Scientist: The target is a helix-hairpin-helix domain-containing protein from Paraglaciecola, and the binder is a nanobody.

Target sequence: MMNKYTVAFLFSLSSLLFLPSFLHAAPVKNEASQVKTVKVNINTAHLEELILLPGIGAKKAQSIIEYRTKNGKFKSLNELTEVKGIGSKMLQKLEGRIKLN

Starting nanobody: QVQLQESGGGLVQAGGSLRLSCAASGSTLPIYAAGWYRQAPGKQRELVAAIVDEDTIIYANSVKGRFTISRDNAANTVYLQMNSLKPEDTAVYYCNVIYLTRGGGLLVYWGQGTQVTVSS

Predicted structure:
Amino acid sequence: MMNKYTVAFLFSLSSLLFLPSFLHAAPVKNEASQVKTVKVNINTAHLEELILLPGIGAKKAQSIIEYRTKNGKFKSLNELTEVKGIGSKMLQKLEGRIKLN
Amino acid sequence: QVQLQESGGGLVQAGGSLRLSCAASGSTLPIYAAGWYRQAPGKQRELVAAIVDEDTIIYANSVKGRFTISRDNAANTVYLQMNSLKPEDTAVYYCNVIYLTRGGGLLVYWGQGTQVTVSS
């Protein structure tokens, strides 16, 4: 059953992003739960996914989006420290919960 | 098993109000975060509002000042108060509820959707 959902991610949108974010996939109505352990992709995540990260409220999440819109995708996790309000201590809290790809 | 029960949708005239509810049952974990999304015919599903806690709430620009998301942790229920409704708010509204596991993962559950229709 897992294989079908993986294939659907690959073909759900032909234009640009590899995957829709996990909160923007079409609702799956048939089961009570999808058990997932996820990292938040800082290059594709929507605002509502970014705020799930520890220490990332609405303002910092918006700043992440504004940064990547202006400067292009993050090329490293350390580049997050270029975002207003995100320093080295914050980055350490985020390690293990974020990814680029 | 977690179940989400949405209620409060229906037909309302422009300028009116509706309150959507999303009651979660079947989990021993407290709700970590929740949200409301909507999908109109021929459009992609879009975020309406999301809440993590009282200090972390976001709204779509189109609904700011008119809609209020809230949660009642004791009742395991998430609300969307919709005021000053416009015909362009017509859509199926979906709630989601998110639990944080002990291992740091997220469990995401979706409601089945409730229709909101705003007439001119």
């Amino acid at each position: 059953m897992m294989n079908k959902y993986t294939v659907a991610f690959l073909f759900s949108l032909s234009s640009l992003l590899f995957l829709p974010s996990f909160l923007h996939a079409a609702p799956v109505k048939n089961e009570a739960s999808q058990v997932k352990t996820v990292k938040v992709n800082i290059n594709t995540a929507h605002l509502e996914e970014l705020i799930l990260l520890p220490g990332i409220g609405a303002k910092k999440a918006q700043s992440i989006i504004e940064y990547r819109t202006k400067n292009g995708k993050f090329k490293s996790l350390n580049e997050l420290t270029e975002v207003k309000g995100i320093g080295s201590k914050m980055l350490q809290k985020l390690e293990g919960r974020i990814k680029l790809n | 098993q977690v179940q989400l029960q949405e209620s409060g949708g229906g037909l309302v005239q422009a300028g009116g109000s509706l309150r959507l509810s999303c009651a979660a049952s079947g989990s021993t974990l407290p709700i970590y975060a929740a949200g409301w999304y909507r999908q109109a015919p021929g459009k992609q599903r879009e975020l309406v509002a999301a809440i993590v806690d009282e200090d972390t709430i976001i709204y779509a620009n189109s609904v700011k000042g008119r809609f209020t998301i809230s949660r009642d942790n004791a009742a395991n229920t998430v609300y969307l108060q919709m005021n000053s409704l416009k015909p362009e708010d017509t859509a199926v509204y979906y709630c989601n509820v998110i639990y944080l596991t002990r291992g740091g993962g997220l469990l995401v559950y979706w409601g089945q959707g409730t229709q909101v229709t705003v007439s001119s």

Where do they meet?

Colleague: The nanobody's CDR2 loop lies against a helix carrying target L47, E48 and I51, CDR1 reaches target L52, and CDR3 leans mostly on an earlier stretch, including target F22 and L23. Numbering is sequential along each chain, with no antibody scheme. All structures and binding outcomes here are computational estimates, and none has been measured.

Scientist: After the binder substitutions Y32->W, I98->V and L106->F, does it attach better than the starting design?

Colleague: Yes, it is predicted to attach better, and this becomes the current lead. The pose shifts. Binder L106 rested on target F22, whereas F106 pairs its backbone with target V38 and nestles among target V38, V40, L52, L53 and R97, a largely hydrophobic patch suited to a ring. Binder W32 keeps the hydrogen bond to target L52's backbone but now lies against target P54, while binder V98 retains target L52 and leaves L23. Binder G105 gains a hydrogen bond to target R97. No single substitution can take the credit.

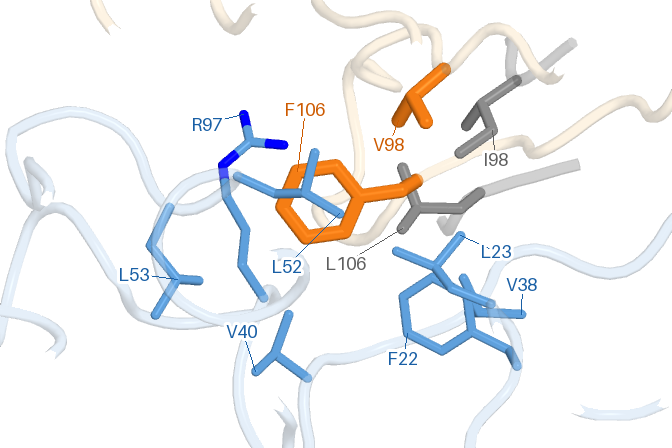
L106->F and I98->V with target F22, L23, V38, V40, L52, L53 and R97, showing old side chains in gray, new ones in orange and target residues in blue. Each close-up shows one of several predicted models, with close polar atoms joined by dashes; some don't hold up in repeat predictions, and the text doesn't count them.

Scientist: Relative to the current lead, is the G105->E design a tighter or a looser binder?

Colleague: Far looser, by prediction. In CDR3, binder G105 makes backbone hydrogen bonds with target G96 and R97. With glutamate, no reliable pose emerges. That close approach probably leaves little room for a side chain.

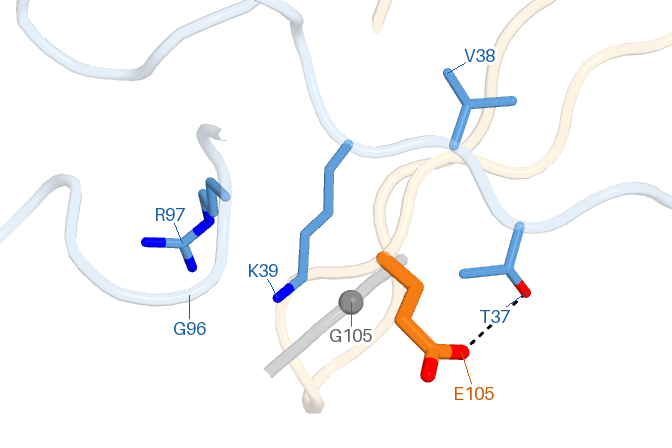
G105->E with target T37, V38, K39, G96 and R97.

Scientist: True or false: T101->P changes binding very little.

Colleague: False; predicted binding improves, and this design becomes the current lead. Binder T101 leaned on target T37, whereas P101 makes a backbone hydrogen bond to target R97. Proline restricts the backbone, so it may hold CDR3 in a shape suited to that bond.

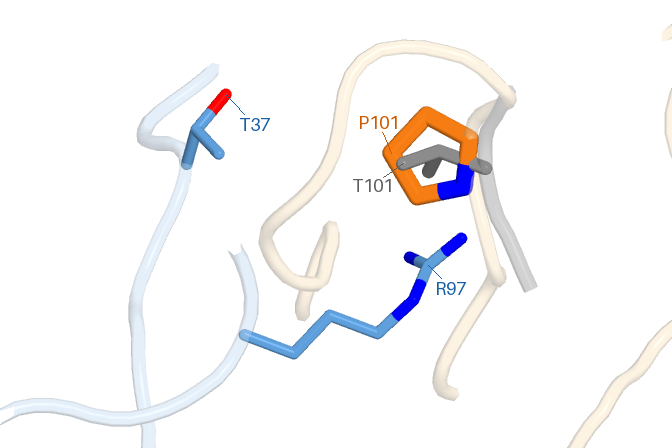
T101->P with target T37 and R97.

Scientist: Should I expect W32->Y, T56->N and R102->P together to leave binding intact, or change it?

Colleague: Expect it to stay intact; the current lead stands. Binder Y32 still hydrogen-bonds to target L52's backbone, with its ring against L52 instead of P54. In CDR2, binder N56 trades threonine's contact with target I51 for target G57 and a hydrogen bond to the backbone of A58. Binder position 102 only grazes target R97 either way. These exchanges may balance out.

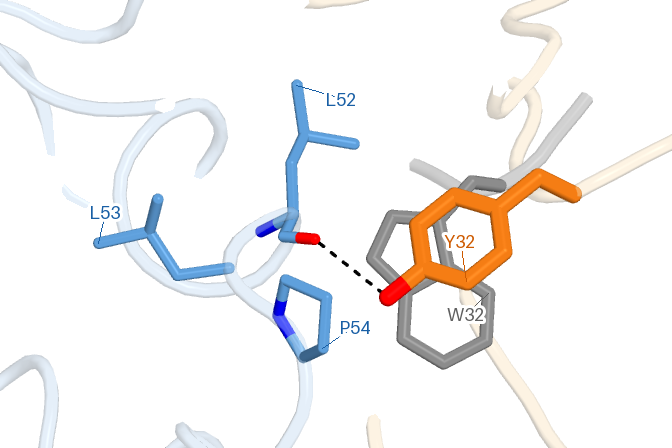
W32->Y with target L52, L53 and P54.

Scientist: Is the I58->L design worse at binding than the current lead?

Colleague: No, they are predicted to be comparable, and isoleucine stays. Both isomers cover target L47, E48 and I51 from CDR2, suggesting that this helix face accepts either hydrophobic shape.

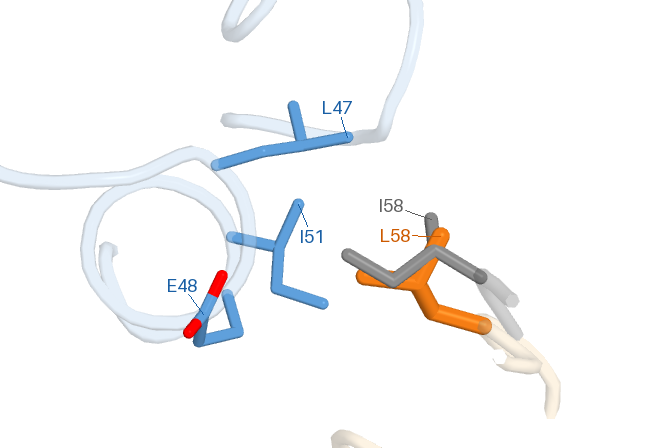
I58->L with target L47, E48 and I51.

Scientist: Good or bad for binding: P101->E?

Colleague: Bad, the prediction says. Binder E101 contacts and hydrogen-bonds to target T37, but the backbone bond to target R97 disappears. The new contact apparently cannot repay losing that bond or proline's stiffness.

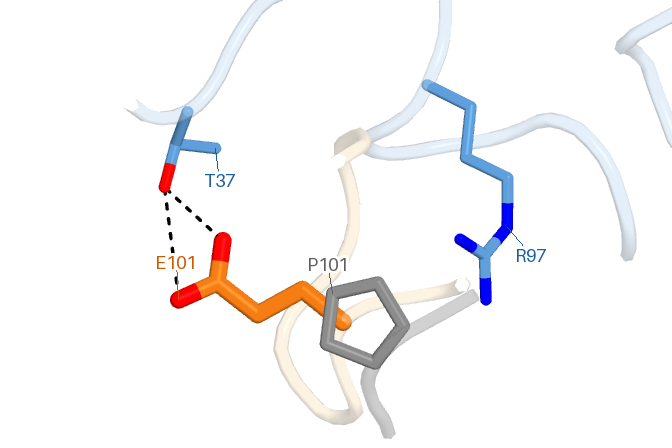
P101->E with target T37 and R97.

Scientist: After W32->R, does the binder attach better than before?

Colleague: No, it is predicted to attach far less well. Binder R32 hydrogen-bonds to the backbones of target I51, L52 and L53, yet gives up tryptophan's contact with target P54, and binder V52 loses target L52. Extra hydrogen bonds may not cover the cost of partly burying a flexible, charged side chain.

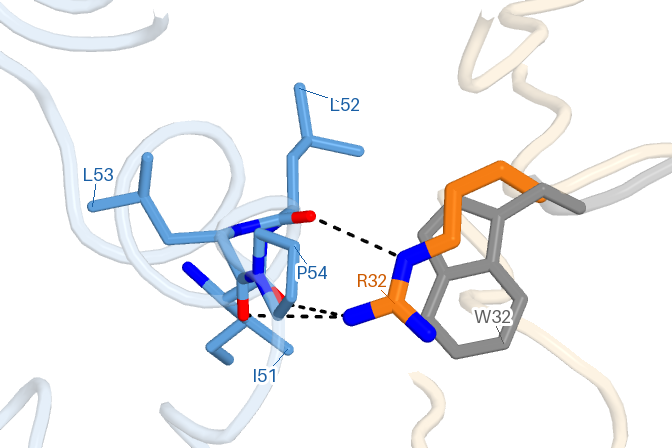
W32->R with target I51, L52, L53 and P54, the old binder overlaid on the new pose.

Scientist: Is the A33->G design tighter or looser than the current lead?

Colleague: Tighter, as modelled, so it becomes the current lead. This CDR1 position only brushes target L52 before and after, so the contacts don't explain the gain. The pose shifts, and perhaps losing the methyl group lets the loop settle differently.

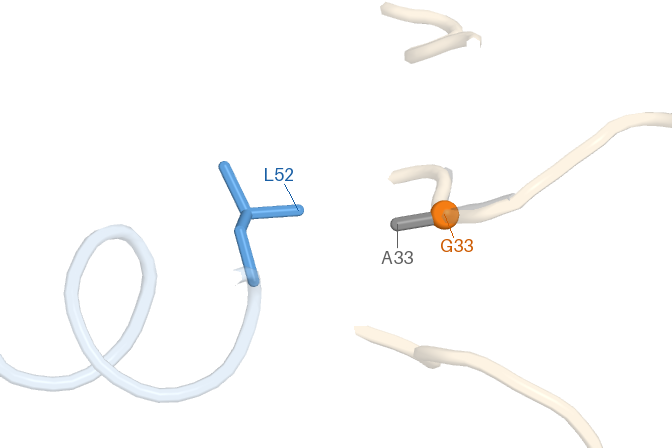
A33->G with target L52, the old binder overlaid on the new pose.

Scientist: True or false: combining L100->E, G104->W and V108->I changes binding very little.

Colleague: False; computed binding deteriorates sharply, leaving no dependable pose. In the current lead, binder L100 rests against target P54 and R97, binder G104 skims target T37, G96 and R97, and binder V108 just reaches target V38. Charge replacing a hydrophobic contact or added bulk could disrupt CDR3, but the effects can't be separated.

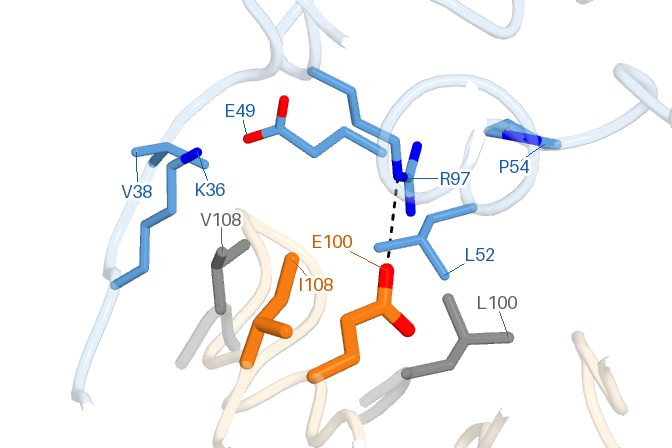
V108->I and L100->E with target K36, V38, E49, L52, P54 and R97.

Scientist: With binder G33 now in place, should I expect I58->L to leave binding intact, or change it?

Colleague: Leave it intact, according to the prediction, and the current lead is kept. Although the pose moves, leucine again meets target L47, E48 and I51, just as isoleucine does.

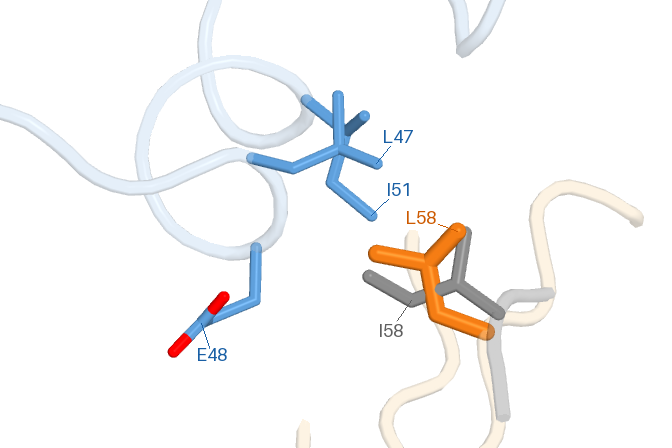
I58->L beside target L47, E48 and I51.

Scientist: Is the V52->L design worse at binding than the current lead?

Colleague: Yes, it is predicted to be much worse. Binder V52, in CDR2, sits against target I51 and L52, and the leucine version cannot be placed with confidence. Both are hydrophobic, so leucine's extra length or different branching probably spoils a snug fit.

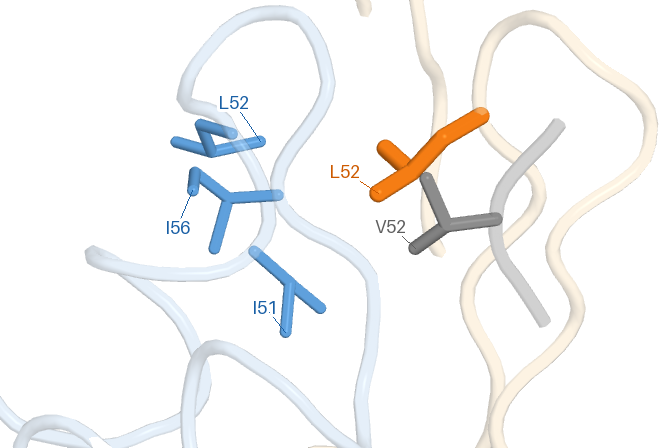
V52->L with target I51, L52 and I56.

Scientist: Is G104->L alone good or bad for binding?

Colleague: Bad, as computed. Where glycine made only glancing contacts, binder L104 presses on target G96. The pose shifts, giving binder G103 a backbone hydrogen bond to target R97 and bringing binder Y109 against target V35. Those gains don't explain the decline; the loop may need glycine's flexibility.

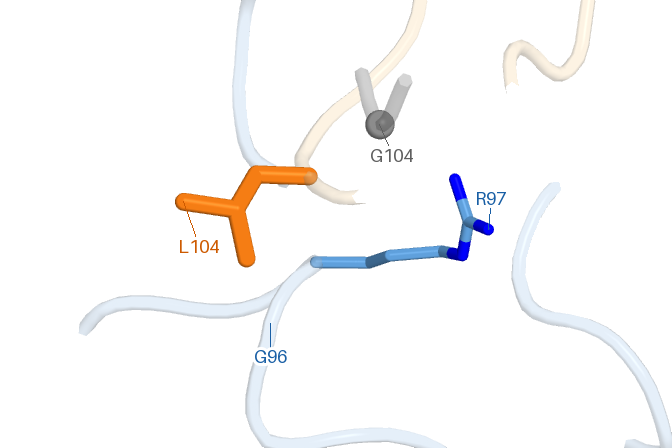
G104->L with target G96 and R97.

Scientist: Does the binder attach better after A50->G?

Colleague: No, it is expected to attach less well. Binder A50, in CDR2, lightly touches target E48, while glycine has no lasting contact. The pose moves, and binder Y109 meets target V35. Such a faint lost contact explains little, though the methyl group might support the binder's own structure.

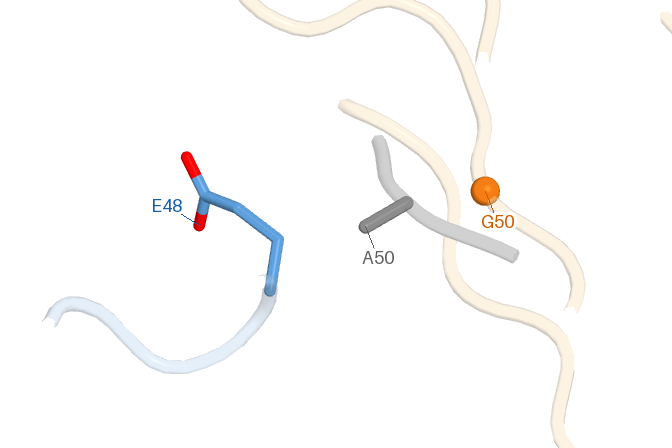
A50->G with target E48.

Scientist: Is the V98->I design tighter or looser than the current lead?

Colleague: Neither; predicted affinity is about the same, so valine stays. Either side chain reaches target L52 from CDR3, despite a shift in pose. This restores the starting residue, suggesting that I98->V contributes little by itself, at least in this background.

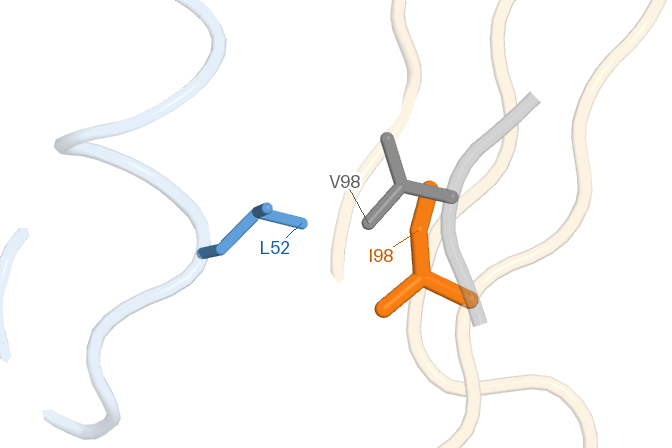
V98->I with target L52.

Scientist: True or false: L107->G changes binding very little.

Colleague: False; modelled binding deteriorates. Binder L107 lies against target T37, whereas glycine, in an altered pose, scarcely reaches target K36. Removing the side chain likely costs useful packing and may loosen the backbone beside binder F106.

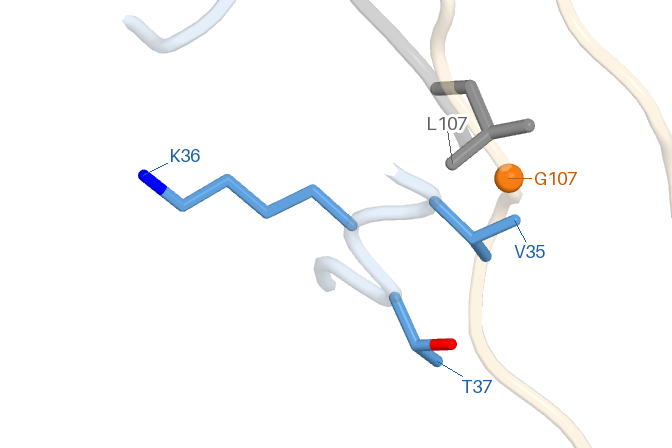
L107->G with target V35, K36 and T37.

Scientist: Should I expect W32->E, I58->G and V108->P to leave binding intact, or change it?

Colleague: Expect a large change for the worse, with no trustworthy pose. The design removes the ring against target P54 and the side chain covering target L47, E48 and I51, and puts proline where valine grazed target V38. Lost hydrophobic surface or a distorted CDR3 could be responsible, but none of the substitutions is isolated.

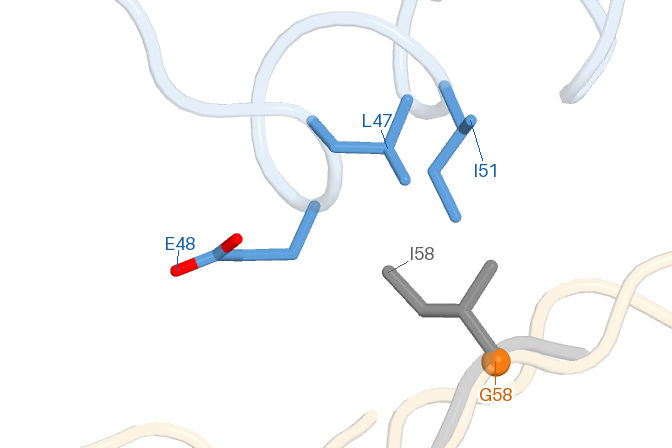
I58->G with target L47, E48 and I51, the variant overlaid on the earlier design's pose.

Scientist: Is the design with W32->N, L100->R and F106->L worse at binding than the current lead?

Colleague: No, their predicted binding is comparable, and the current lead stays. Binder N32 has no steady contact, but binder R100 takes on tryptophan's roles, hydrogen-bonding to target L52's backbone while lying against P54. Binder L106 keeps the backbone pairing with target V38 and contacts with L52 and R97, but loses V40 and L53.

The pose also shifts. Binder V52 leaves target I51 and L52, and binder L47 moves from target E48 to I51. Target E48 now meets the framework, touching binder Y37 and forming a salt bridge with binder R45. The gains plausibly offset the losses.

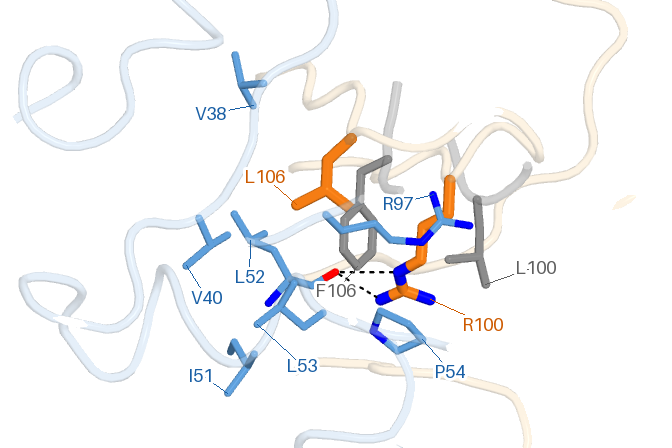
F106->L and L100->R with target V38, V40, I51, L52, L53, P54 and R97.

Scientist: Good or bad for binding: W32->F?

Colleague: Very bad, by prediction. Binder F32 touches target L52, but its ring has no donor for that residue's backbone. The pose changes, and neither it nor binder L100 contacts target P54. Tryptophan and tyrosine both offer a donor, so the missing hydrogen bond is a likely cause, although the arginine design suggests that a donor alone is insufficient.

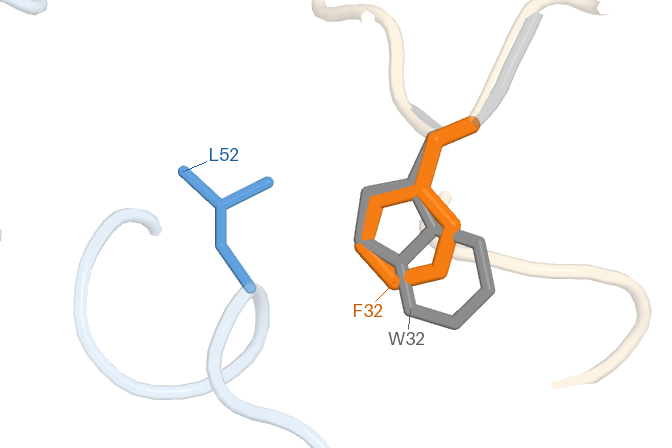
W32->F with target L52, the old binder overlaid on the new pose.

Scientist: Which design is best overall?

Colleague: The one carrying Y32->W, A33->G, I98->V, T101->P and L106->F. It is predicted to bind far better than the start, with a confidently modelled interface.

Its sequence: QVQLQESGGGLVQAGGSLRLSCAASGSTLPIWGAGWYRQAPGKQRELVAAIVDEDTIIYANSVKGRFTISRDNAANTVYLQMNSLKPEDTAVYYCNVVYLPRGGGFLVYWGQGTQVTVSS

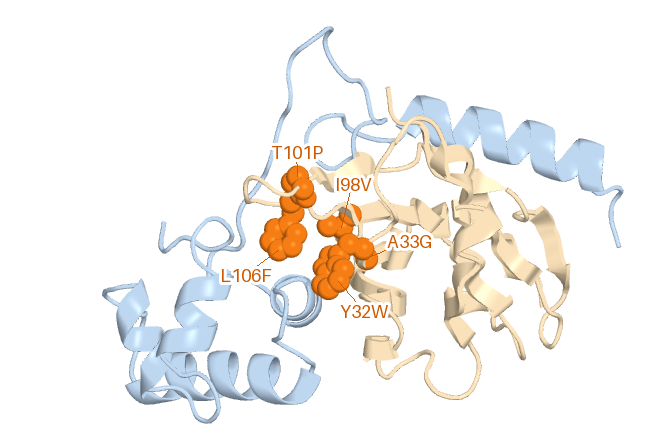
The whole final complex, with the target in pale blue, the binder in pale orange and side chains that differ from the start as orange spheres.

Scientist: So what does this target want from a binder?

Colleague: The predictions favor hydrophobic cover over target L47, I51, L52 and P54, secured by hydrogen bonds to exposed backbone. At binder position 32, they favor a ring with a donor, namely tryptophan or perhaps tyrosine. Asparagine there is tolerated in a combination where binder R100 supplies the bond. Beside the helix, they favor glycine at binder 33, alanine at 50 and valine at 52, with isoleucine or leucine at 58 and valine or isoleucine at 98.

In CDR3, they favor backbone hydrogen bonds from binder P101, G105 and F106 to the target loops around V38, G96 and R97, supported by hydrophobic side chains at binder 100, 106 and 107. They disfavor phenylalanine or arginine at binder 32, leucine at 52 or 104, glutamate at 101 or 105, and trimming 50 or 107 to glycine.